The surface this binder covers is a cluster of helices and connecting loops on an HTH araC/xylS-type domain-containing protein from Streptomyces. It mixes exposed greasy side chains with many arginines, a few histidines and some loop backbone, so a partner needs both nonpolar and acidic groups, each in its proper place. The binder is a minibinder of 87 residues. Every structure and every outcome described here is computed: a prediction model scored each interface, and no binding was measured in a laboratory.

Target sequence: MTEHPQPASRSRQGVIEAIRWTEDHLDQKFNVEDLAIRAHVSRKTFQRHFHAVTGSAPLEWLIARRIDLAKHLLETTNLPIRAVARRSGFHGESLFRYHWRRLMGGTPSAWRTHRSKDQQSA

Starting binder sequence: QLFIRLPASTIRRLSPQNFLDLYVLFNKAYRRRVRRGRATAADRADFAEMRRFVADWERQYGPIEEPDEEDDEEDDEEFAAFLARIA

Folding the sequences together gives this model.
Amino acid sequence: MTEHPQPASRSRQGVIEAIRWTEDHLDQKFNVEDLAIRAHVSRKTFQRHFHAVTGSAPLEWLIARRIDLAKHLLETTNLPIRAVARRSGFHGESLFRYHWRRLMGGTPSAWRTHRSKDQQSA
Amino acid sequence: QLFIRLPASTIRRLSPQNFLDLYVLFNKAYRRRVRRGRATAADRADFAEMRRFVADWERQYGPIEEPDEEDDEEDDEEFAAFLARIA
């Protein structure tokens, strides 16, 4: 009889639950350290299990999810860029623009304007 | 004058994300002071010290893309609020 203990399953489940929590709370100001605490694991253990679950490093994943939320806000509201940044969980507009440029290129304003032109006609 | 005076111990405790964000805001604030002719010798020394921490961070996490040069007065407000949060 070959049975394996399942402590890794509990650590992995904690990480999955932290990921689900994150998707519902992206507008809040937390970091990867806070997520590891929620999962009851060390930062190193969190990063390892997170990569196994998502294929990404937690830092870049969190930023990407916040950029996805920002894209939604840019498409569905007329909020000024500063408000989009804050509601997407970025500390402010400078950090939002910096991470936007890294992930998307260009600026959020230009992207919003380009999306409007694409929808009007081709 | 001194827009940043953080102890080295505070900088070393920052999460990788908080350090990246600190550097981005610090870099923009420093470059703004340089462009306006208001960078002091102390500011230049602070920037040099920060670059040493950047080197350590980049060894672990890869190169940091430099922020664009933008002149935005709201950046000072953002930086001050960020510094207060991490202090």
């Amino acid at each position: 009889m070959t049975e394996h203990p399942q402590p890794a399953s509990r650590s992995r489940q904690g990480v999955i639950e932290a990921i689900r929590w994150t998707e519902d709370h992206l507008d809040q100001k937390f970091n990867v350290e806070d997520l590891a605490i929620r999962a009851h694991v060390s930062r190193k253990t969190f990063q390892r299990h997170f990569h196994a679950v998502t294929g990404s490093a937690p830092l870049e994943w969190l930023i990407a999810r916040r950029i996805d939320l920002a894209k939604h806000l840019l498409e569905t509201t007329n909020l000024p860029i500063r408000a989009v940044a804050r509601r997407s969980g970025f500390h402010g507009e400078s950090l939002f623009r910096y991470h936007w440029r890294r992930l998307m290129g260009g600026t959020p304003s230009a992207w919003r304007t380009h999306r409007s032109k694409d929808q009007q006609s081709a | 004058q001194l827009f940043i005076r953080l102890p080295a111990s505070t900088i070393r405790r920052l999460s990788p994300q908080n350090f990246l964000d600190l550097y981005v805001l610090f870099n923009k604030a420093y470059r703004r002071r340089v462009r306006r002719g208001r960078a002091t010798a102390a500011d230049r020394a602070d920037f040099a010290e920060m670059r040493r921490f950047v080197a350590d961070w980049e060894r672990q996490y890869g190169p940091i893309e430099e922020p664009d040069e933008e002149d935005d007065e709201e950046d000072d407000e953002e930086f001050a609020a960020f510094l207060a949060r991490i202090a």

In the starting design, binder helix 2 supplies L20, V24 and L25, which rest against target L95, Y98 and H99, while D21 hydrogen-bonds to target H99. Q17, on the same helix, touches target L59. An acidic loop follows, with D68 in a salt bridge to target R101. On helix 4, E74 pairs with target R82, D75 hydrogen-bonds to target S94, and E78 hydrogen-bonds to the target backbone from G92 to L95. This design is the first parent.

The first mutant carries the changes S15H, in a binder loop, and F82A, on helix 4. It is inferior to the parent by the score. Serine 15 has only marginal contact with target N31 and R43; histidine 15 lies against V32 instead. F82 covers target H91 and hydrogen-bonds to it through its own backbone, and alanine 82 keeps no steady contact. The loss of an aromatic side chain beside H91 may contribute, but the two changes are not separated. The parent stays.

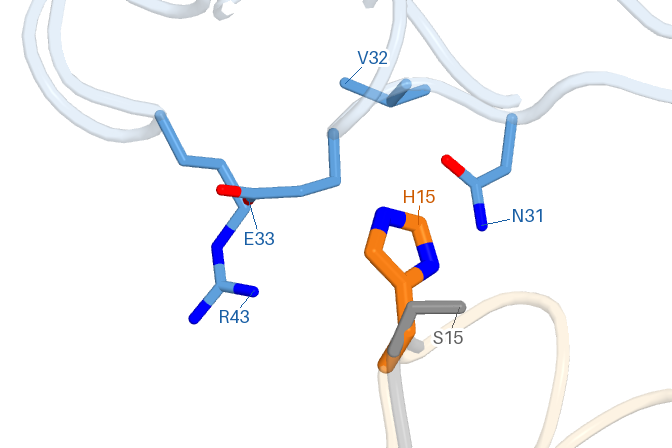
The S15H change in close-up, with the old side chain gray, the new one orange and target residues N31, V32, E33 and R43 blue. Only one of the repeated predictions is pictured each time, with dashes for its possible hydrogen bonds; only those that persist from model to model count as bonds in the text.

The next mutant combines Q17M on helix 2 with E78F on helix 4. It is predicted to bind better than the parent. Glutamine 17 touches only target L59, whereas methionine 17 reaches L59, E60, I63 and R102. E78 gives up its hydrogen bonds to the target backbone and to S94, and phenylalanine 78 lies over H91 and G92. The whole pose shifts: D68 now pairs with R97, and E65 with R101. Methionine's nonpolar chain probably suits the L59 and I63 patch, though the credit cannot be divided. Both changes are carried forward in the new parent.

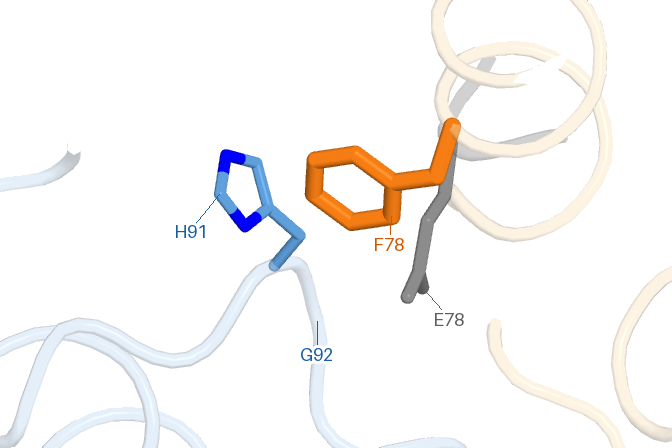
E78F beside target residues H91 and G92, with the old binder laid onto the new pose.

A mutant with E65A in the loop and E74Y on helix 4 follows. It scores far below the parent. In the parent, E65 forms a salt bridge with target R101 and a hydrogen bond from its backbone to Y98, while E74 forms a salt bridge with R82. The mutant has no reliably predicted placement, so its new contacts cannot be read. Both changes remove a negative charge that faces an arginine, a likely part of the loss. The parent is kept.

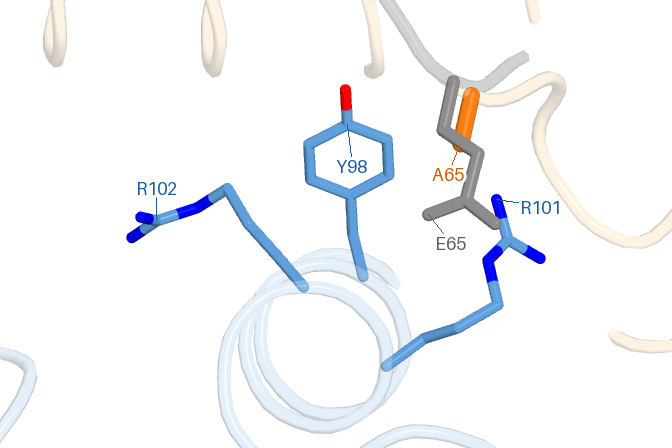
E65A near target residues Y98, R101 and R102, with the variant laid onto the earlier design's pose.

M17R on helix 2 and E66S in the loop are tested together. Predicted affinity decreases sharply. Methionine 17 lies across target L59, E60, I63 and R102, and E66 hydrogen-bonds to R101 through its backbone. The model gives no trustworthy pose for the mutant. Arginine puts a positive charge where a nonpolar chain had met L59 and I63, with R102 close by, which plausibly hurts; the share owed to E66S is unknown. Neither change is retained.

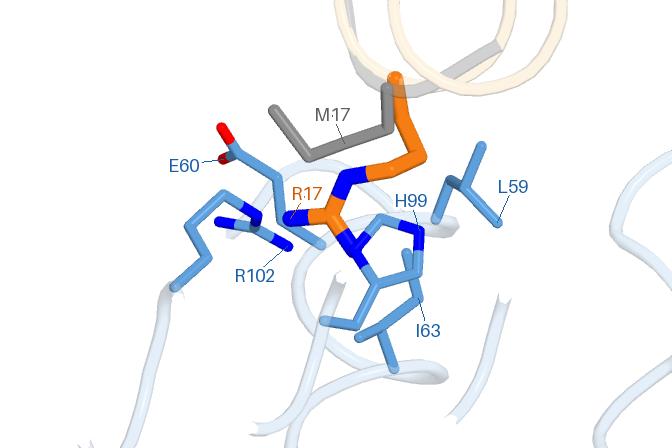
M17R near target residues L59, E60, I63, H99 and R102, with the variant laid onto the earlier design's pose.

The following mutant has K28Y on helix 2 and D68E in the loop. By the score it is inferior by a wide margin. K28 touches target S94 and sits near R97, a neighbor of like charge; D68 forms a salt bridge with R97. The mutant's interface is not predicted with confidence. Glutamate keeps the charge of aspartate but is longer, and tyrosine removes the lysine's charge altogether. The contacts do not show which change matters more, and the parent remains.

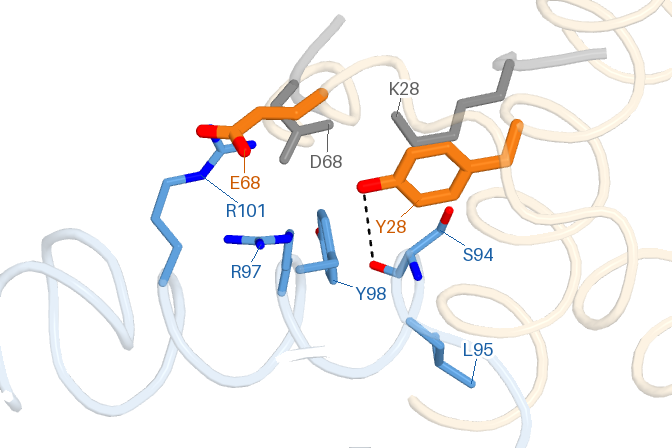
D68E and K28Y with target residues S94, L95, R97, Y98 and R101.

Position 17 is revisited with M17Q, joined by E70T in the loop. This mutant is predicted to bind much worse than the parent. Methionine 17 covers L59, E60, I63 and R102 on the target, while E70 lies against R97, forms a salt bridge with it and also sits near the like-charged E93. No dependable pose emerges. Glutamine is more polar than methionine, and threonine cannot supply E70's charge to R97; either loss could contribute. Since glutamine 17 is tolerated in the starting design, its return alone need not account for so large a fall. The parent is unchanged.

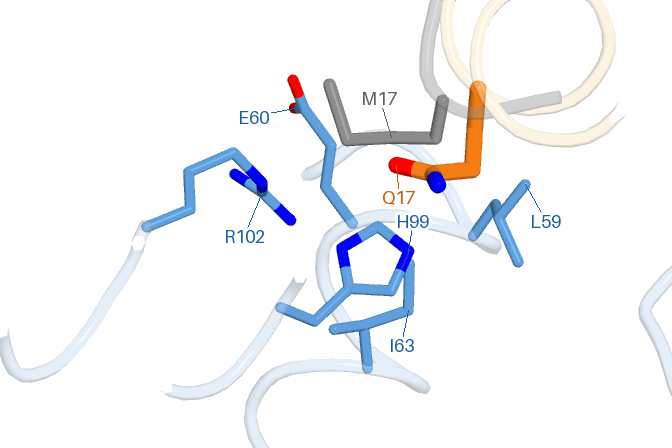
M17Q near target residues L59, E60, I63, H99 and R102, with the variant laid onto the earlier design's pose.

Helix 4 is changed twice in the next mutant, by D75S and R85M. The changes are predicted to impair binding severely. D75 hydrogen-bonds to target S94, whereas R85 only grazes N31. The model does not place the mutant reliably. Serine is shorter than aspartate and uncharged, so the bond to S94 may be weakened, but R85M is not tested apart from it. Both are dropped.

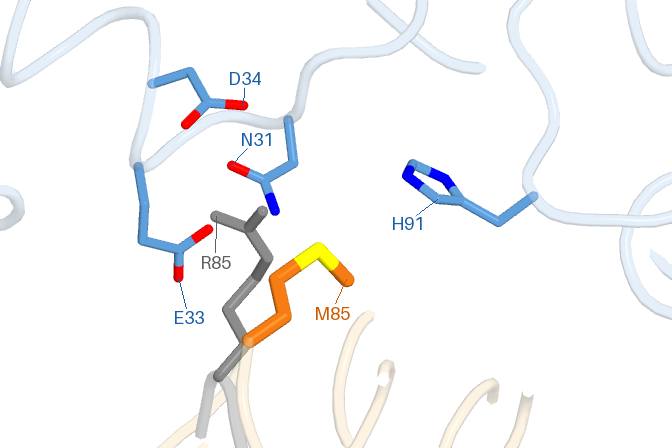
R85M near target residues N31, E33, D34 and H91, with the variant laid onto the earlier design's pose.

Two conservative changes come next: L25I on helix 2 and E66D in the loop. The mutant scores far below the parent. Here the pose can be read, and both positions look almost untouched: isoleucine 25 still rests on target L95, and aspartate 66 still hydrogen-bonds to R101 through its backbone. Elsewhere, D72 loses a salt bridge with R82, and F78 trades G92 for L95. These shifts do not clearly explain so large a drop. The parent stands.

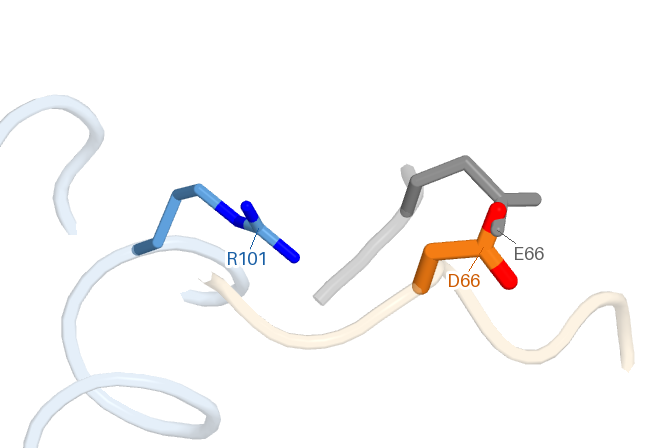
E66D beside target residue R101.

The next pair is D21I on helix 2 and P67Y in the loop. Predicted affinity falls by a large amount. D21 touches target L95 and hydrogen-bonds to H99; P67 makes only slight contact with Y98 and R101. The mutant's pose is too uncertain to interpret. Isoleucine cannot replace the side-chain hydrogen bond to H99, a probable cost, although the bulk of tyrosine 67 may matter too. The parent is retained.

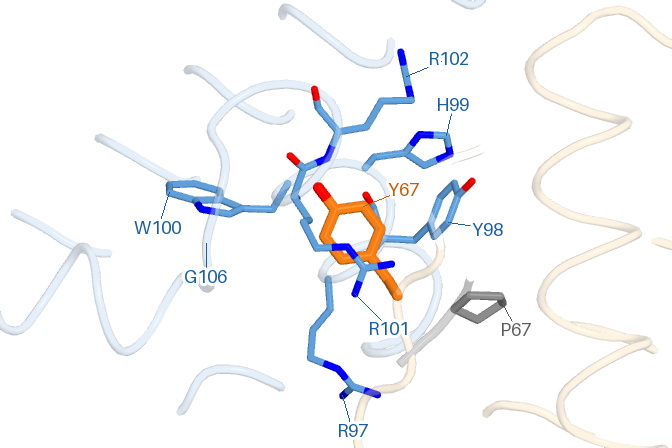
P67Y near target residues R97, Y98, H99, W100, R101, R102 and G106, with the variant laid onto the earlier design's pose.

S15D, in the loop before helix 2, is paired with W57F on helix 3. The mutant is superior to the parent by the score. Serine 15 hardly meets target L59, while aspartate 15 lies against it. Position 57 has no steady target contact with either side chain, and E65 gains contact with Y98. An acid beside a leucine is not an obvious source of gain, so the contacts leave the improvement largely unexplained. Both changes join the parent.

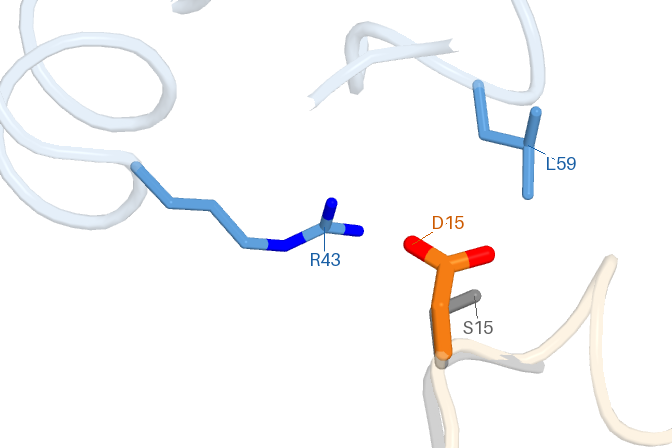
S15D with target residues R43 and L59.

V24N on helix 2 and D72S in the loop make up the next mutant. It is predicted to bind far worse. V24 nestles against target L95 and Y98, while D72 lies near E93, a neighbor of like charge. No credible pose is returned. Asparagine places a polar group where valine had met a largely nonpolar surface, which probably counts against it. Relieving the like-charge contact at D72 does not rescue the pair, and the parent is kept.

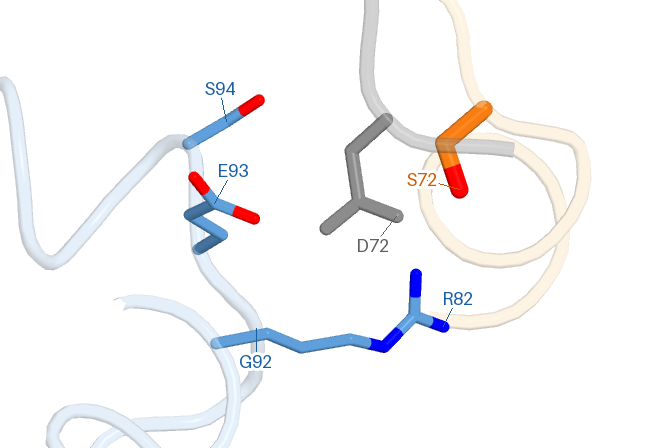
D72S near target residues R82, G92, E93 and S94, with the variant laid onto the earlier design's pose.

Now E65Q in the loop is combined with R85W on helix 4. Together they are predicted to improve binding. Glutamine 65 keeps the backbone hydrogen bond to target Y98, replaces the salt bridge to R101 with a hydrogen bond, and adds contact with R102. R85 scarcely reaches N31, but tryptophan 85 spreads over K29, F30 and N31. That broad aromatic contact is a likely contributor, though the two changes are not separated. Both enter the new parent.

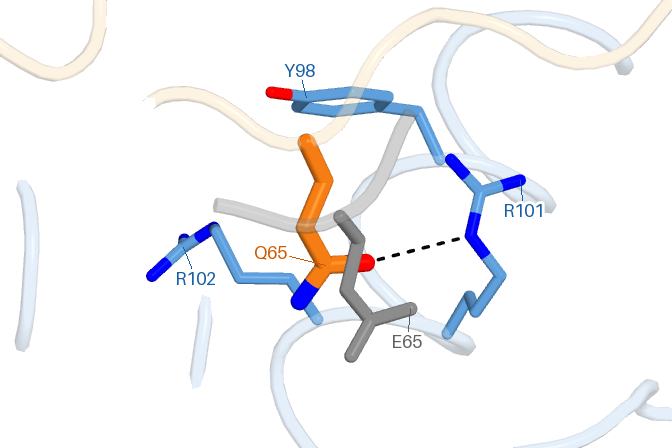
E65Q with target residues Y98, R101 and R102.

The next mutant carries E66M in the loop and E74I on helix 4. Its score is far below the parent's. E66 hydrogen-bonds to target R101 through its backbone, and E74 now forms its salt bridge with R86. The model finds no secure placement for the mutant. Isoleucine cannot pair with an arginine, so the lost charge at 74 may be costly; methionine 66 remains a second suspect. The parent does not change.

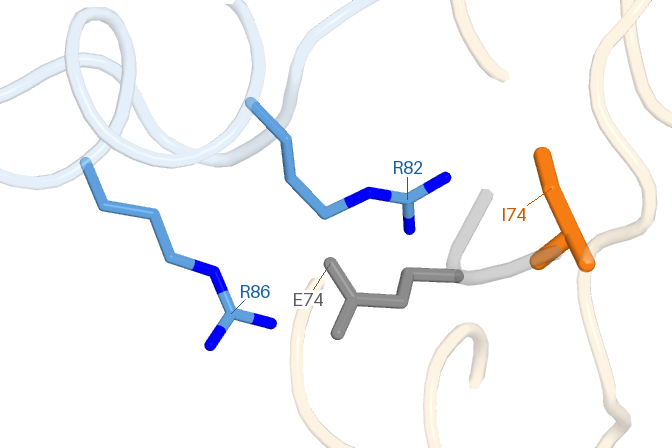
E74I near target residues R82 and R86, with the variant laid onto the earlier design's pose.

D21Y on helix 2 is tried with E70N in the loop. Binding is predicted to be strongly impaired. D21 contacts target L95 and hydrogen-bonds to H99, and E70 lies along R97. The mutant cannot be placed with confidence. Tyrosine is much larger than aspartate and lacks its charge, so it may fit poorly here, while asparagine removes the negative charge near R97. The parent survives again.

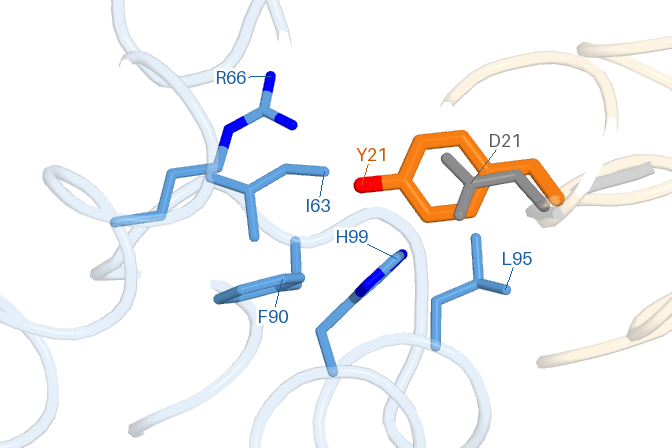
D21Y near target residues I63, R66, F90, L95 and H99, with the variant laid onto the earlier design's pose.

D75S returns, this time with F78Q, both on helix 4. The mutant is greatly inferior by the score. Serine 75 has only a faint contact with target S94 in place of aspartate's hydrogen bond, and glutamine 78 touches G92 but no longer H91. D68 switches its salt bridge from R97 to R101, and Q65 loses Y98. The weaker hold on S94 and the loss of an aromatic group beside H91 both fit the decline. The parent is retained.

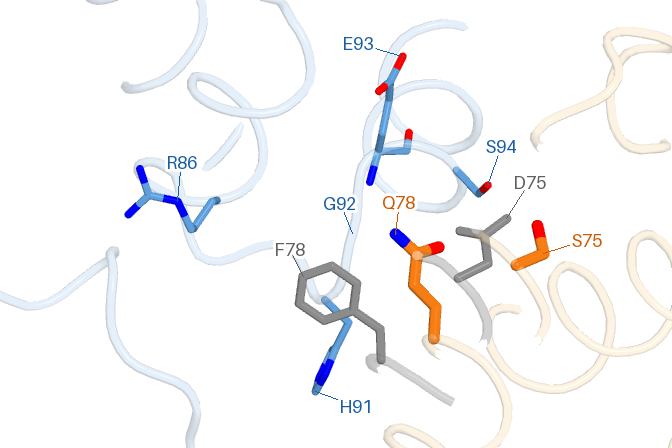
F78Q and D75S with target residues R86, H91, G92, E93 and S94.

Another mutant restores glutamate at position 65, Q65E, and adds D75L on helix 4. Predicted affinity drops steeply. Q65 hydrogen-bonds to target R101 and, through its backbone, to Y98; D75 hydrogen-bonds to S94. The new pose is not reliable. Leucine cannot form a side-chain hydrogen bond with S94, a plausible problem, whereas glutamate 65 is accepted in earlier parents. Even so, the pair is never split, and neither change is kept.

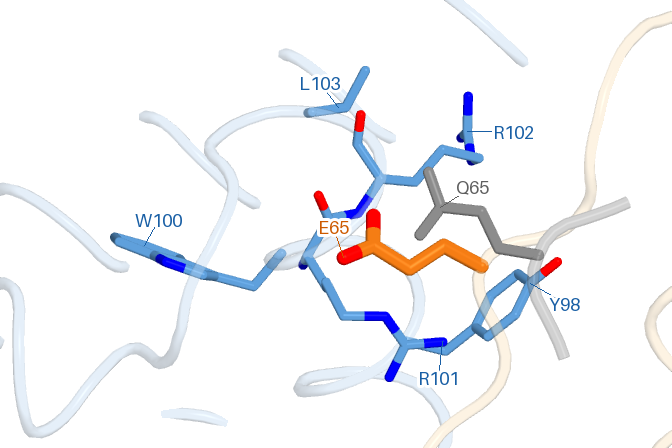
Q65E near target residues Y98, W100, R101, R102 and L103, with the variant laid onto the earlier design's pose.

Two aromatic side chains arrive together in L25Y, on helix 2, and E70W, in the loop. The mutant is predicted to bind much worse. L25 rests on target L95, and E70 lies along R97. Their replacements have no confidently predicted contacts. Tyrosine is bulkier than leucine and may not fit in the same space, while tryptophan lacks the negative charge that suits an arginine. The parent holds.

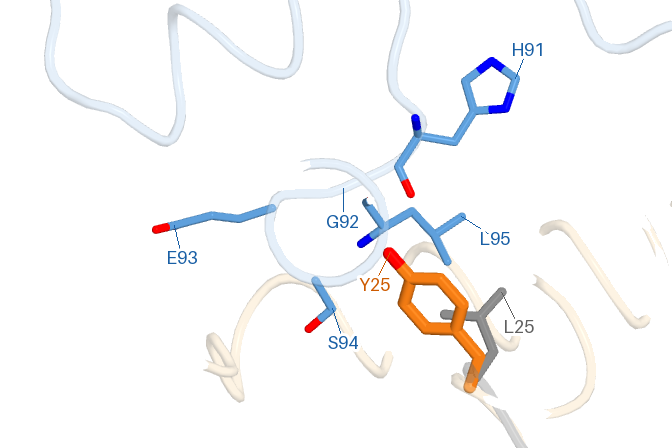
L25Y near target residues H91, G92, E93, S94 and L95, with the variant laid onto the earlier design's pose.

K28Q on helix 2 is joined with D75H on helix 4. The mutant scores well below the parent, by a large margin. K28 touches target S94 and lies near the like-charged R97, and D75 hydrogen-bonds to S94. The pose is again unreliable. Glutamine removes a charge that looks unfavorable beside R97, yet the pair still fails to gain; replacing the acid at 75 may be part of the reason. The parent is unchanged.

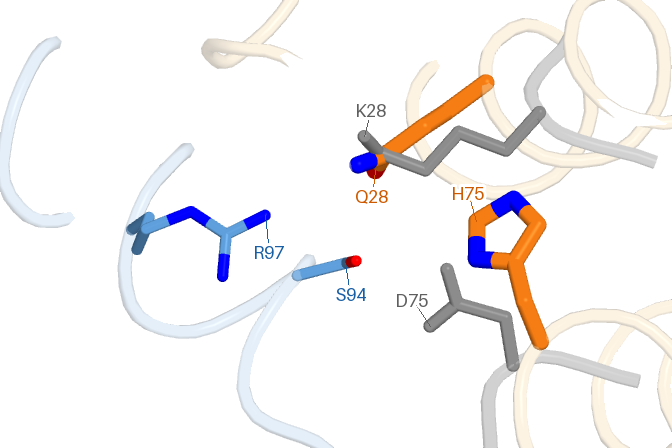
K28Q and D75H near target residues S94 and R97, with the variant laid onto the earlier design's pose.

The best design overall is therefore the parent that gained E65Q and R85W. Relative to the start it carries S15D, Q17M, W57F, E65Q, E78F and R85W, and its predicted binding is far better.

Best binder sequence: QLFIRLPASTIRRLDPMNFLDLYVLFNKAYRRRVRRGRATAADRADFAEMRRFVADFERQYGPIQEPDEEDDEEDDEFFAAFLAWIA

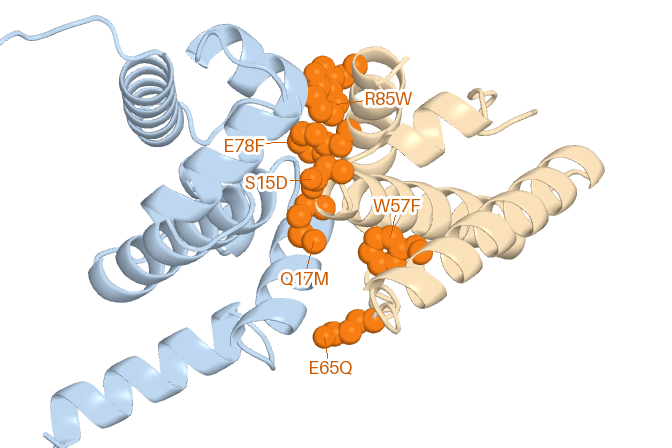
The whole complex, target pale blue and binder pale orange, with the side chains that differ from the start shown as orange spheres.

What this target wants from a binder, as far as the predictions favor anything, is a nonpolar helix flanked by well-placed acids. Binder positions 20, 24 and 25 face target L95, Y98 and H99. Leucine at 25 and valine at 24 are the favored choices there; even isoleucine at 25 appears in a much poorer mutant. Position 17 favors methionine over L59 and I63, and arginine or glutamine there accompanies large losses. At 21, aspartate, with its hydrogen bond to H99, is preferred to isoleucine or tyrosine.

The arginines call for acids: D68 and E70 near R97, and E74 near R86. The mutants that alter these positions all fall far behind, even where D68 becomes glutamate. Position 65 is more flexible, since glutamate and glutamine both occur in parents, while alanine appears only in a failed pair. D75, facing S94, is the most consistent case: serine, leucine and histidine all coincide with large losses. K28 is also best left alone, although its contacts do not explain why.

At the edge of the site, the predictions favor aromatic side chains: phenylalanine at 78 against H91 and G92, and tryptophan at 85 over K29, F30 and N31. Aspartate at 15 is favored too, for reasons that remain unclear. What to avoid is polarity or positive charge over the L59 and I63 patch, and the loss of acids that face arginines or S94. Because every mutant combines two changes, these are lessons about likely contributors, not proof of what any single residue does.